The target is a DUF309 domain-containing protein: MTMELDWSCGELAEGLRCYCAEEFFLAHEHWELVWLRLPEPEKTFLQALIQVAAAFHHLQRGNRQGAESLLRHAQRRMEPLPDVFGGIAVEPLRRQIEERLSALEARDMPLLRLASPQIQPARTRSSDVGVPAKRGFPSGMTNKGSYT

The starting binder is a 94-residue minibinder: SRREKRRIRREILRVLRIVRRSLAGRENAEEGLDYLFRIHILYSFFNGDDNEVLEEIARAKREAAEAGADEEALRALEELEEELRRAAREAMRQ

The predicted pose of the binder on its target:
């Protein structure tokens, strides 16, 4: 019954690799094979990542307004997620999305200079399964009630 | 590539017909919203002006309204149509 996002293999890994290489169309194609079958909230999180990839595809083609729209939707989808989710550090991802939206709204930056948000693994990623966290594992997952 | 664009366009039209049945028949509104998300993403990557796609989304919106689809579905269709028309205008300027 446990449905974990495994970024080390399969279509999730291939999509992430493509995203990091700025191959946003390909990243979307890999993730598209997965997201519909995921349970919530994993489905919403992957949808948000797909929207970020699509936004930066638009920026590569000079479409500011399309990118802005997609990033706002991605931001909304990530808002209720905890600071660490699915093995990913979500808080820095949300912060980077906000920064990109602010830059786009200001209209004083060249679109080609906006880097895609970095998707970073959570700090202590070596093993989260079956062993109590002894390395100060994210208290952020337990405060504020952001589990949903 | 032209082959990829034709495939994406074909998939958009296929999914739009499913959405029309789902929302107009008022069956499984949640699934209909999932398919609208997919259409929006596919159209983002299609990046073209296509009258048939625009006509199909307009038809889906009209049919959903006539069938009494809920407000969330109608708003999603309206937002999608607006986005697609805006993208079409941008494509014509290039």

The site is largely helical. The target's Phe24, Phe25, His28, Ala54 and His57 surround the binder's Phe45, while its Trp35, Gln47, Ile50 and Gln51 receive the binder's Phe37. Between these phenylalanines on binder helix 2 sits Ile41. The same helix makes salt bridges from Asp34 to target Lys43 and from Arg38 to target Glu32, and helices 1 and 4 add flanking contacts.

All structures and effects on binding described here come from computation, not experiment. Each variant is compared with the parent, the best design up to that point, and every edit is to the binder.

## Variant 1

Asp34Tyr + Ile41Leu + Phe45His comes out far behind in the prediction. No reliable complex emerges, so only the old contacts can guide us. Tyr34 gives up the charge that paired with target Lys43, Leu41 reshapes the side chain lying against target His28, Ile50 and Gln51, and His45 brings a polar ring into an aromatic pocket. Any of these could be responsible.

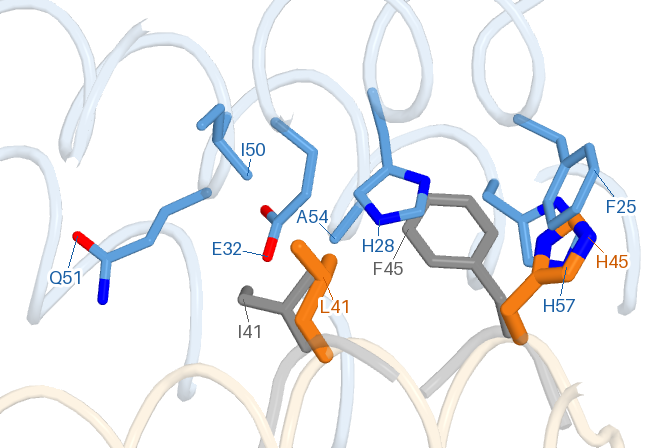
Ile41Leu and Phe45His, overlaid on the parent's pose near target Phe25, His28, Ile50 and His57, with old side chains gray, new ones orange and target residues blue. These views use one predicted model apiece and draw its polar contacts as dashes; the description keeps to bonds found in a majority of the models.

## Variant 2

Arg9Lys + Phe45Ile + Asn47Leu is predicted to be severely harmful, and its placement on the target is uncertain. Arg9 has no persistent contact to lose, while the loop residue Asn47 rests against target Arg61. Isoleucine keeps position 45 hydrophobic, but probably cannot fill the space of a broad, flat ring.

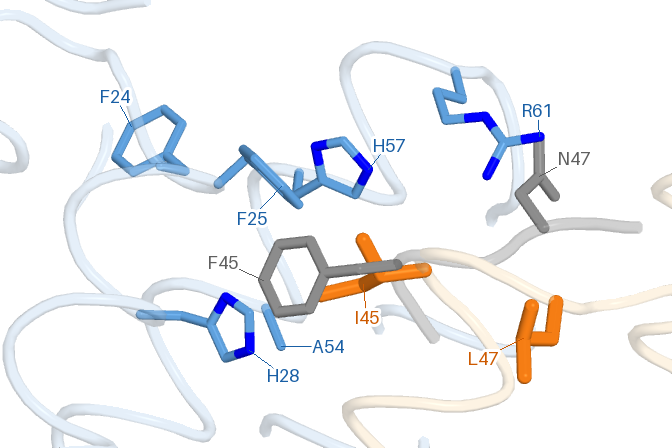
Phe45Ile and Asn47Leu beside target Phe24, Phe25, His28, His57 and Arg61.

## Variant 3

Phe37Tyr + Phe45His is predicted to be strongly deleterious, again without a dependable binding mode. Both interface phenylalanines become more polar. Tyr37's hydroxyl would need room and a hydrogen-bond partner near target Ile50, Gln51 and Arg77, but its effect cannot be separated from that of His45.

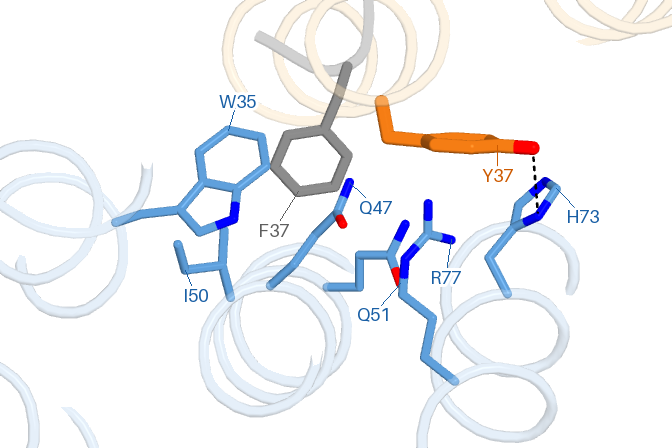
Phe37Tyr among target Trp35, Gln47, Ile50, Gln51 and Arg77.

## Variant 4

Arg38Lys + Phe45His falls far behind in the prediction, and the model cannot settle on a complex. Lysine keeps the positive charge that Arg38 offers target Glu32. With so conservative a companion, suspicion falls on His45, which is smaller than phenylalanine and costlier to remove from water.

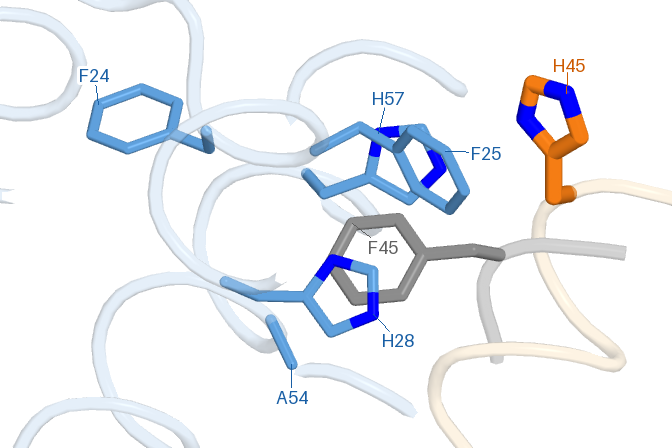
Phe45His with target Phe24, Phe25, His28, Ala54 and His57.

## Variant 5

Ile8Thr + Asp34His is predicted to be very harmful. The docking is unreliable even with Phe45 intact. Thr8 offers less hydrophobic surface to target Phe25, and His34 lacks the negative charge for target Lys43, so the edits plausibly weaken separate parts of the interface.

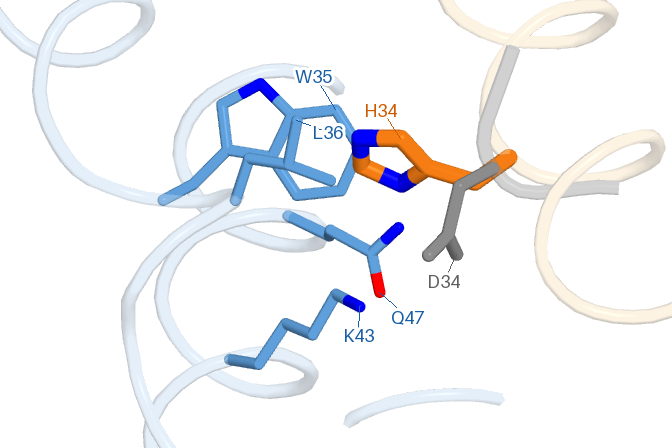
Asp34His, overlaid on the parent's pose beside target Trp35, Leu36 and Lys43.

## Variant 6

Gly32Ala + Arg86Glu comes out ahead in the prediction and becomes the parent. The contacts offer little explanation: position 32 stays clear of the target, and Glu86 only grazes target Gln65, which Arg86 lay against. Alanine favors a helix more than glycine does, so it may steady helix 2 just before its binding residues.

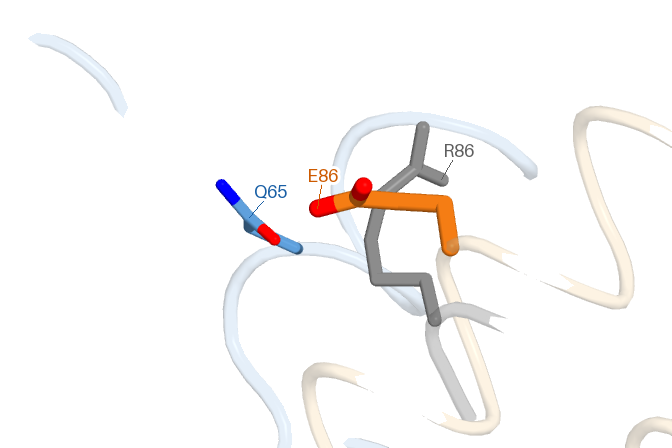
Arg86Glu next to target Gln65.

## Variant 7

Arg26Gly + Lys61Arg is predicted to be neutral, and the parent stays. Neither the loop position 26 nor position 61 in binder helix 3 engages the target, before or after, which fits the lack of effect.

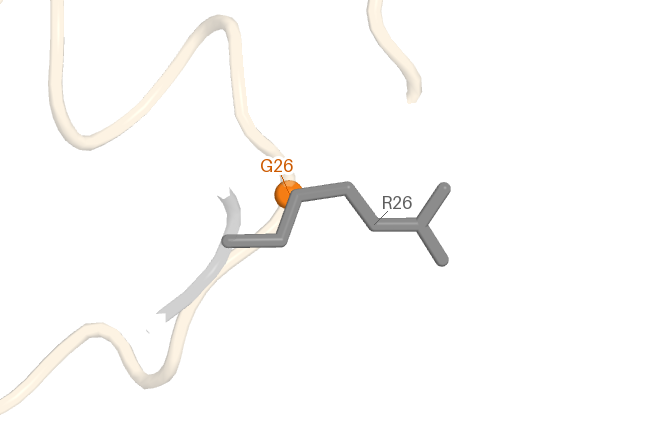
Arg26Gly, with no target residue near enough to show.

## Variant 8

Asp34Thr + Glu83Asn is predicted to be highly deleterious. Thr34 still meets target Trp35 but loses Leu36 and the Lys43 salt bridge. On helix 4, Glu83 hydrogen-bonds to target His73, which Asn83 merely brushes. Binder Arg38 picks up target Trp35, while binder Phe37 slips off target Ile50. The loss of the two carboxylates is a likely cause, though their shares are unknown.

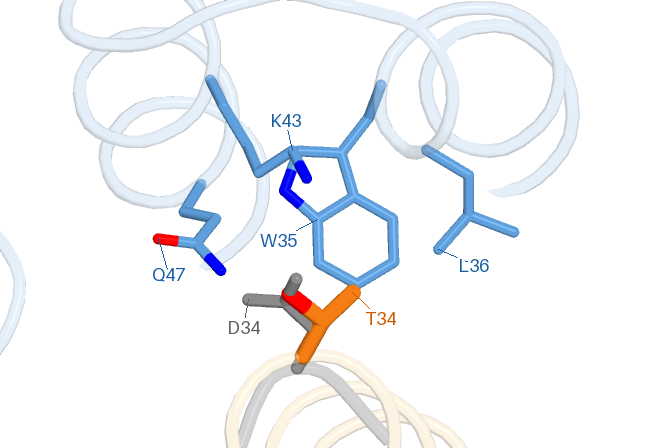
Asp34Thr beside target Trp35, Leu36 and Lys43.

## Variant 9

Asp34Glu + His40Gln + Glu66Gly comes out behind in the prediction. Glu34 preserves the aspartate's contacts, salt bridge included. Gln40 hydrogen-bonds to target Gln51 and His73 and leans on Leu70, where His40 made only glancing contact. The setback is therefore not evident from the contacts. Gly66, away from the target, may loosen helix 3, or the longer Glu34 may fit less comfortably.

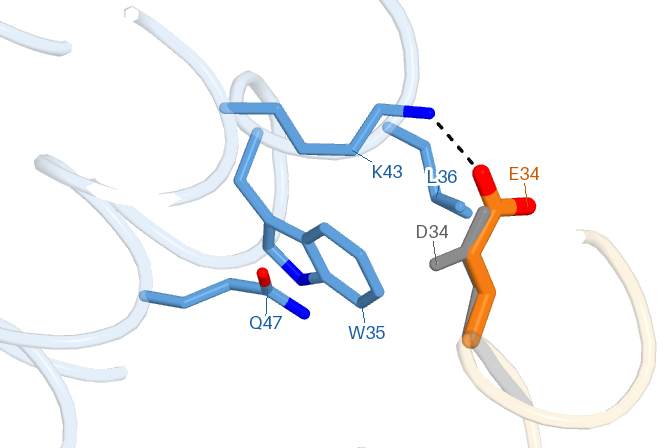
Asp34Glu with target Trp35, Leu36 and Lys43.

## Variant 10

Phe45Trp + Glu83Lys is predicted to be seriously harmful, and no trustworthy complex forms. Tryptophan asks the pocket to accept a larger ring system. Lysine replaces the hydrogen-bond acceptor facing target His73 with a positive group that cannot play that role.

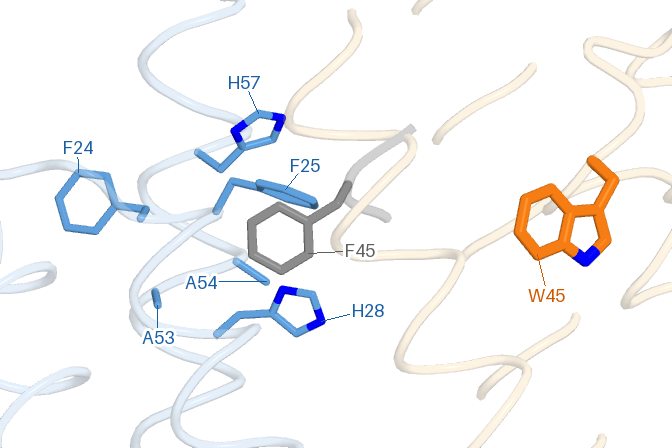
Phe45Trp, overlaid on the parent's pose among target Phe24, Phe25, His28, Ala54 and His57.

## Variant 11

Tyr35Leu + Phe45Trp + Gln94Gly is predicted to be deleterious. Trp45 reaches the same target residues as phenylalanine, so it can be accommodated, though perhaps with strain. Binder position 35 makes no lasting contact either way, and Gly94 gives up a faint touch on target Arg61, Gly62 and Asn63. The milder loss here hints that Lys83 added to the previous variant's trouble.

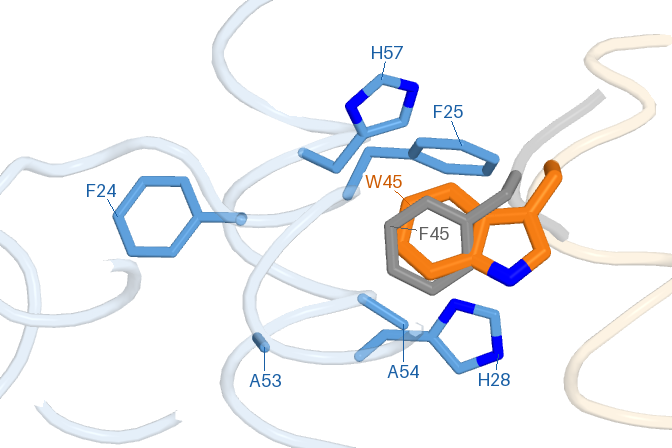
Phe45Trp surrounded by target Phe24, Phe25, His28, Ala54 and His57.

## Variant 12

Arg7Ile + Asp34Glu ends up behind in the prediction. Ile7 abandons helix 1's salt bridge to target Glu29, while Glu34 again keeps the aspartate's partners. Binder His40 and Glu86 settle against target Leu70 and Gln65, respectively, without making up the difference. The missing bridge is the visible explanation, although Glu34 may also carry a cost.

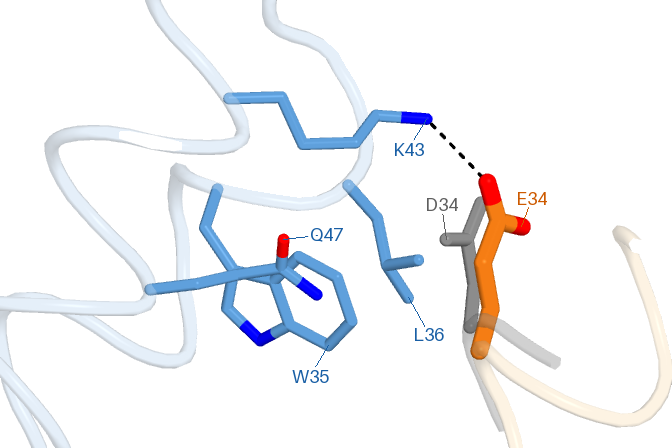
Asp34Glu near target Trp35, Leu36 and Lys43.

## Variant 13

Ile18Gln + Lys61Arg + Glu86Arg is predicted to be beneficial, and all three edits are carried forward. Positions 18 and 61 lie off the interface, and the restored Arg86 only skims target Gln65, as Glu86 did. The gains appear elsewhere: binder His40 meets target Leu70, binder Ser44 hydrogen-bonds to target His58, and the binder backbone at Ala87 hydrogen-bonds to target Asn63. A subtle reseating of the helices could explain this. Since improvements have accompanied both directions of the swap at 86, neither charge seems essential there.

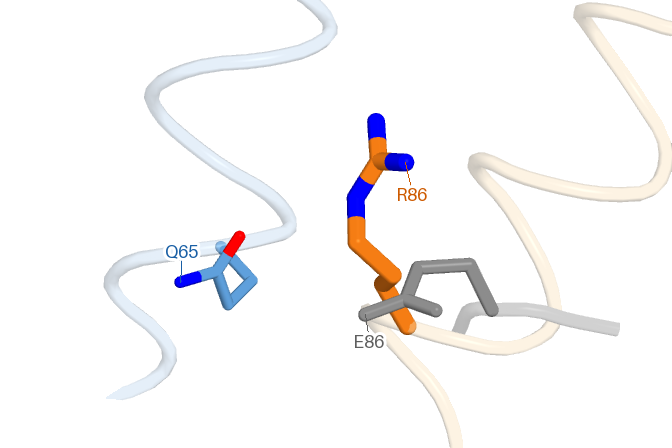
Glu86Arg next to target Gln65.

## Variant 14

Ala60Val + Glu82Arg is predicted to be helpful and gives the next parent. Neither position, on helices 3 and 4 respectively, holds a contact with the target. However, binder Glu90 gains a hydrogen bond to the backbone of target Gln65, and binder Gln94 comes to rest on target Gly62. The edits may act indirectly, by adjusting how the end of helix 4 approaches the target.

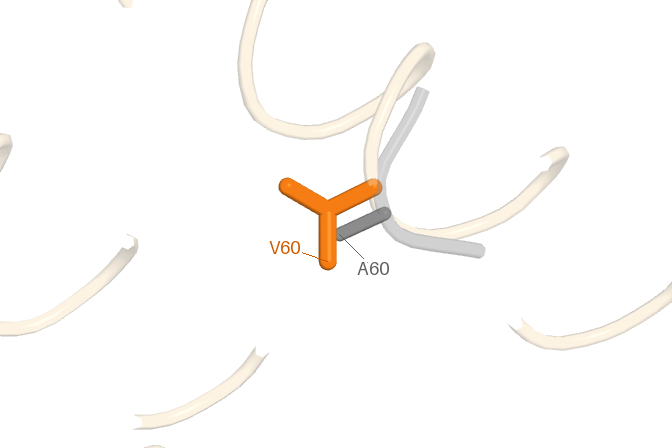
Ala60Val, with no target residue within drawing range.

## Variant 15

Phe45Lys + Glu79His comes out far behind in the prediction, with no credible docked structure. Lys45 would put a flexible, charged side chain into the aromatic pocket, and His79 removes the acid that forms a salt bridge with target Arg76. Both changes look chemically unfavorable.

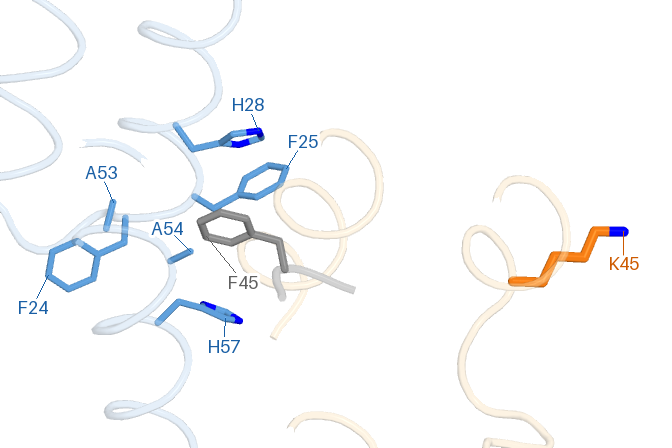
Phe45Lys, overlaid on the parent's pose among target Phe24, Phe25, His28, Ala54 and His57.

## Variant 16

Asp34Glu + Phe37Leu is predicted to be sharply deleterious, leaving the binding mode unresolved. Glu34 kept its salt bridge in earlier variants with smaller setbacks, which points toward Leu37. Leucine is probably too short to span target Trp35, Gln47, Ile50 and Gln51 as the ring does.

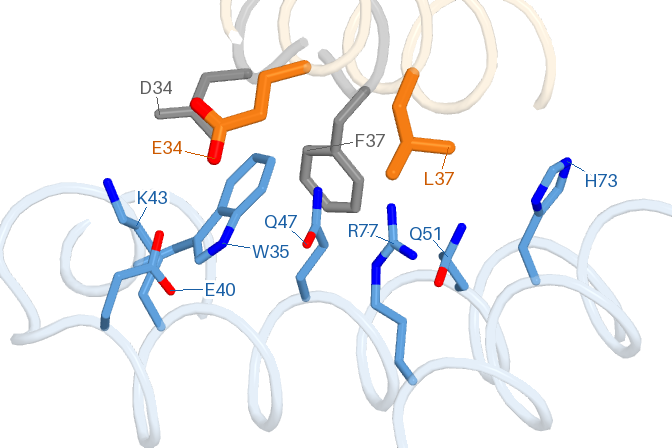
Phe37Leu and Asp34Glu near target Trp35, Lys43, Gln47 and Gln51.

## Variant 17

Glu4Met + Phe37Leu is predicted to be markedly harmful. Met4 removes a possible repulsion with target Glu29 but also loses the contact with target Phe25. Leu37 retains only target Trp35. The loosening extends along helix 2: Asp34 leaves target Trp35, His40 leaves target Leu70, and Ser44 loses its hydrogen bond to target His58. This suggests that Phe37 seats the whole helix, although Met4 may contribute.

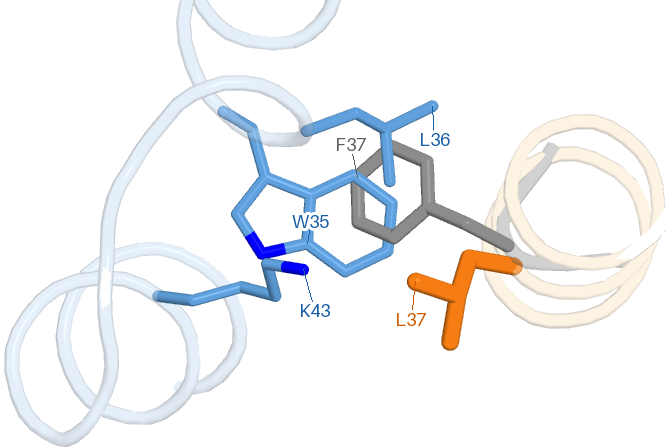
Phe37Leu near target Trp35, Leu36 and Lys43, with the parent overlaid on the variant's pose.

## The final design

The best design overall is variant 14: SRREKRRIRREILRVLRQVRRSLAGRENAEEALDYLFRIHILYSFFNGDDNEVLEEIARVRREAAEAGADEEALRALEELERELRRAAREAMRQ

It carries Ile18Gln + Gly32Ala + Ala60Val + Lys61Arg + Glu82Arg, with position 86 back at arginine. It comes out far ahead of the start in the prediction, and its interface is modelled with confidence, yet none of the changed residues steadily contacts the target.

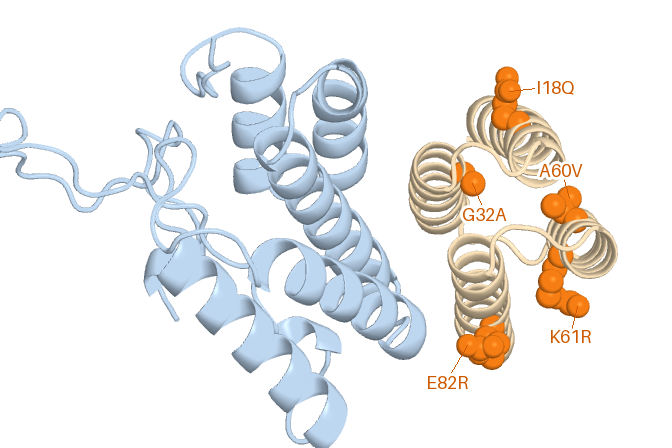
The final complex, with the target pale blue, the binder pale orange and side chains that differ from the start as orange spheres.

## What the target wants

The predictions favor a steady helix presenting two phenylalanines: Phe45 in the pocket around target Phe24, Phe25 and His28, and Phe37 between target Trp35 and Gln51. The starting Ile41 stays between them, with Ile8 against target Phe25.

Around this core, they favor complementary charges: a short acid at binder 34 for target Lys43, arginines at 7 and 38 for target Glu29 and Glu32, and glutamates at 79 and 83 for target Arg76 and His73. The best design adds hydrogen bonds from binder Ser44 to target His58, and from the binder's C-terminal stretch to the target's Gly62 to Gln65 segment.

The changes to avoid are polar, aliphatic or bulkier replacements for either phenylalanine, and loss of the paired charges. Because the edits always came in groups, these preferences are inferences, best supported at positions 34, 37 and 45. The predicted gains come from preserving that binding face while adjusting the helices that support it.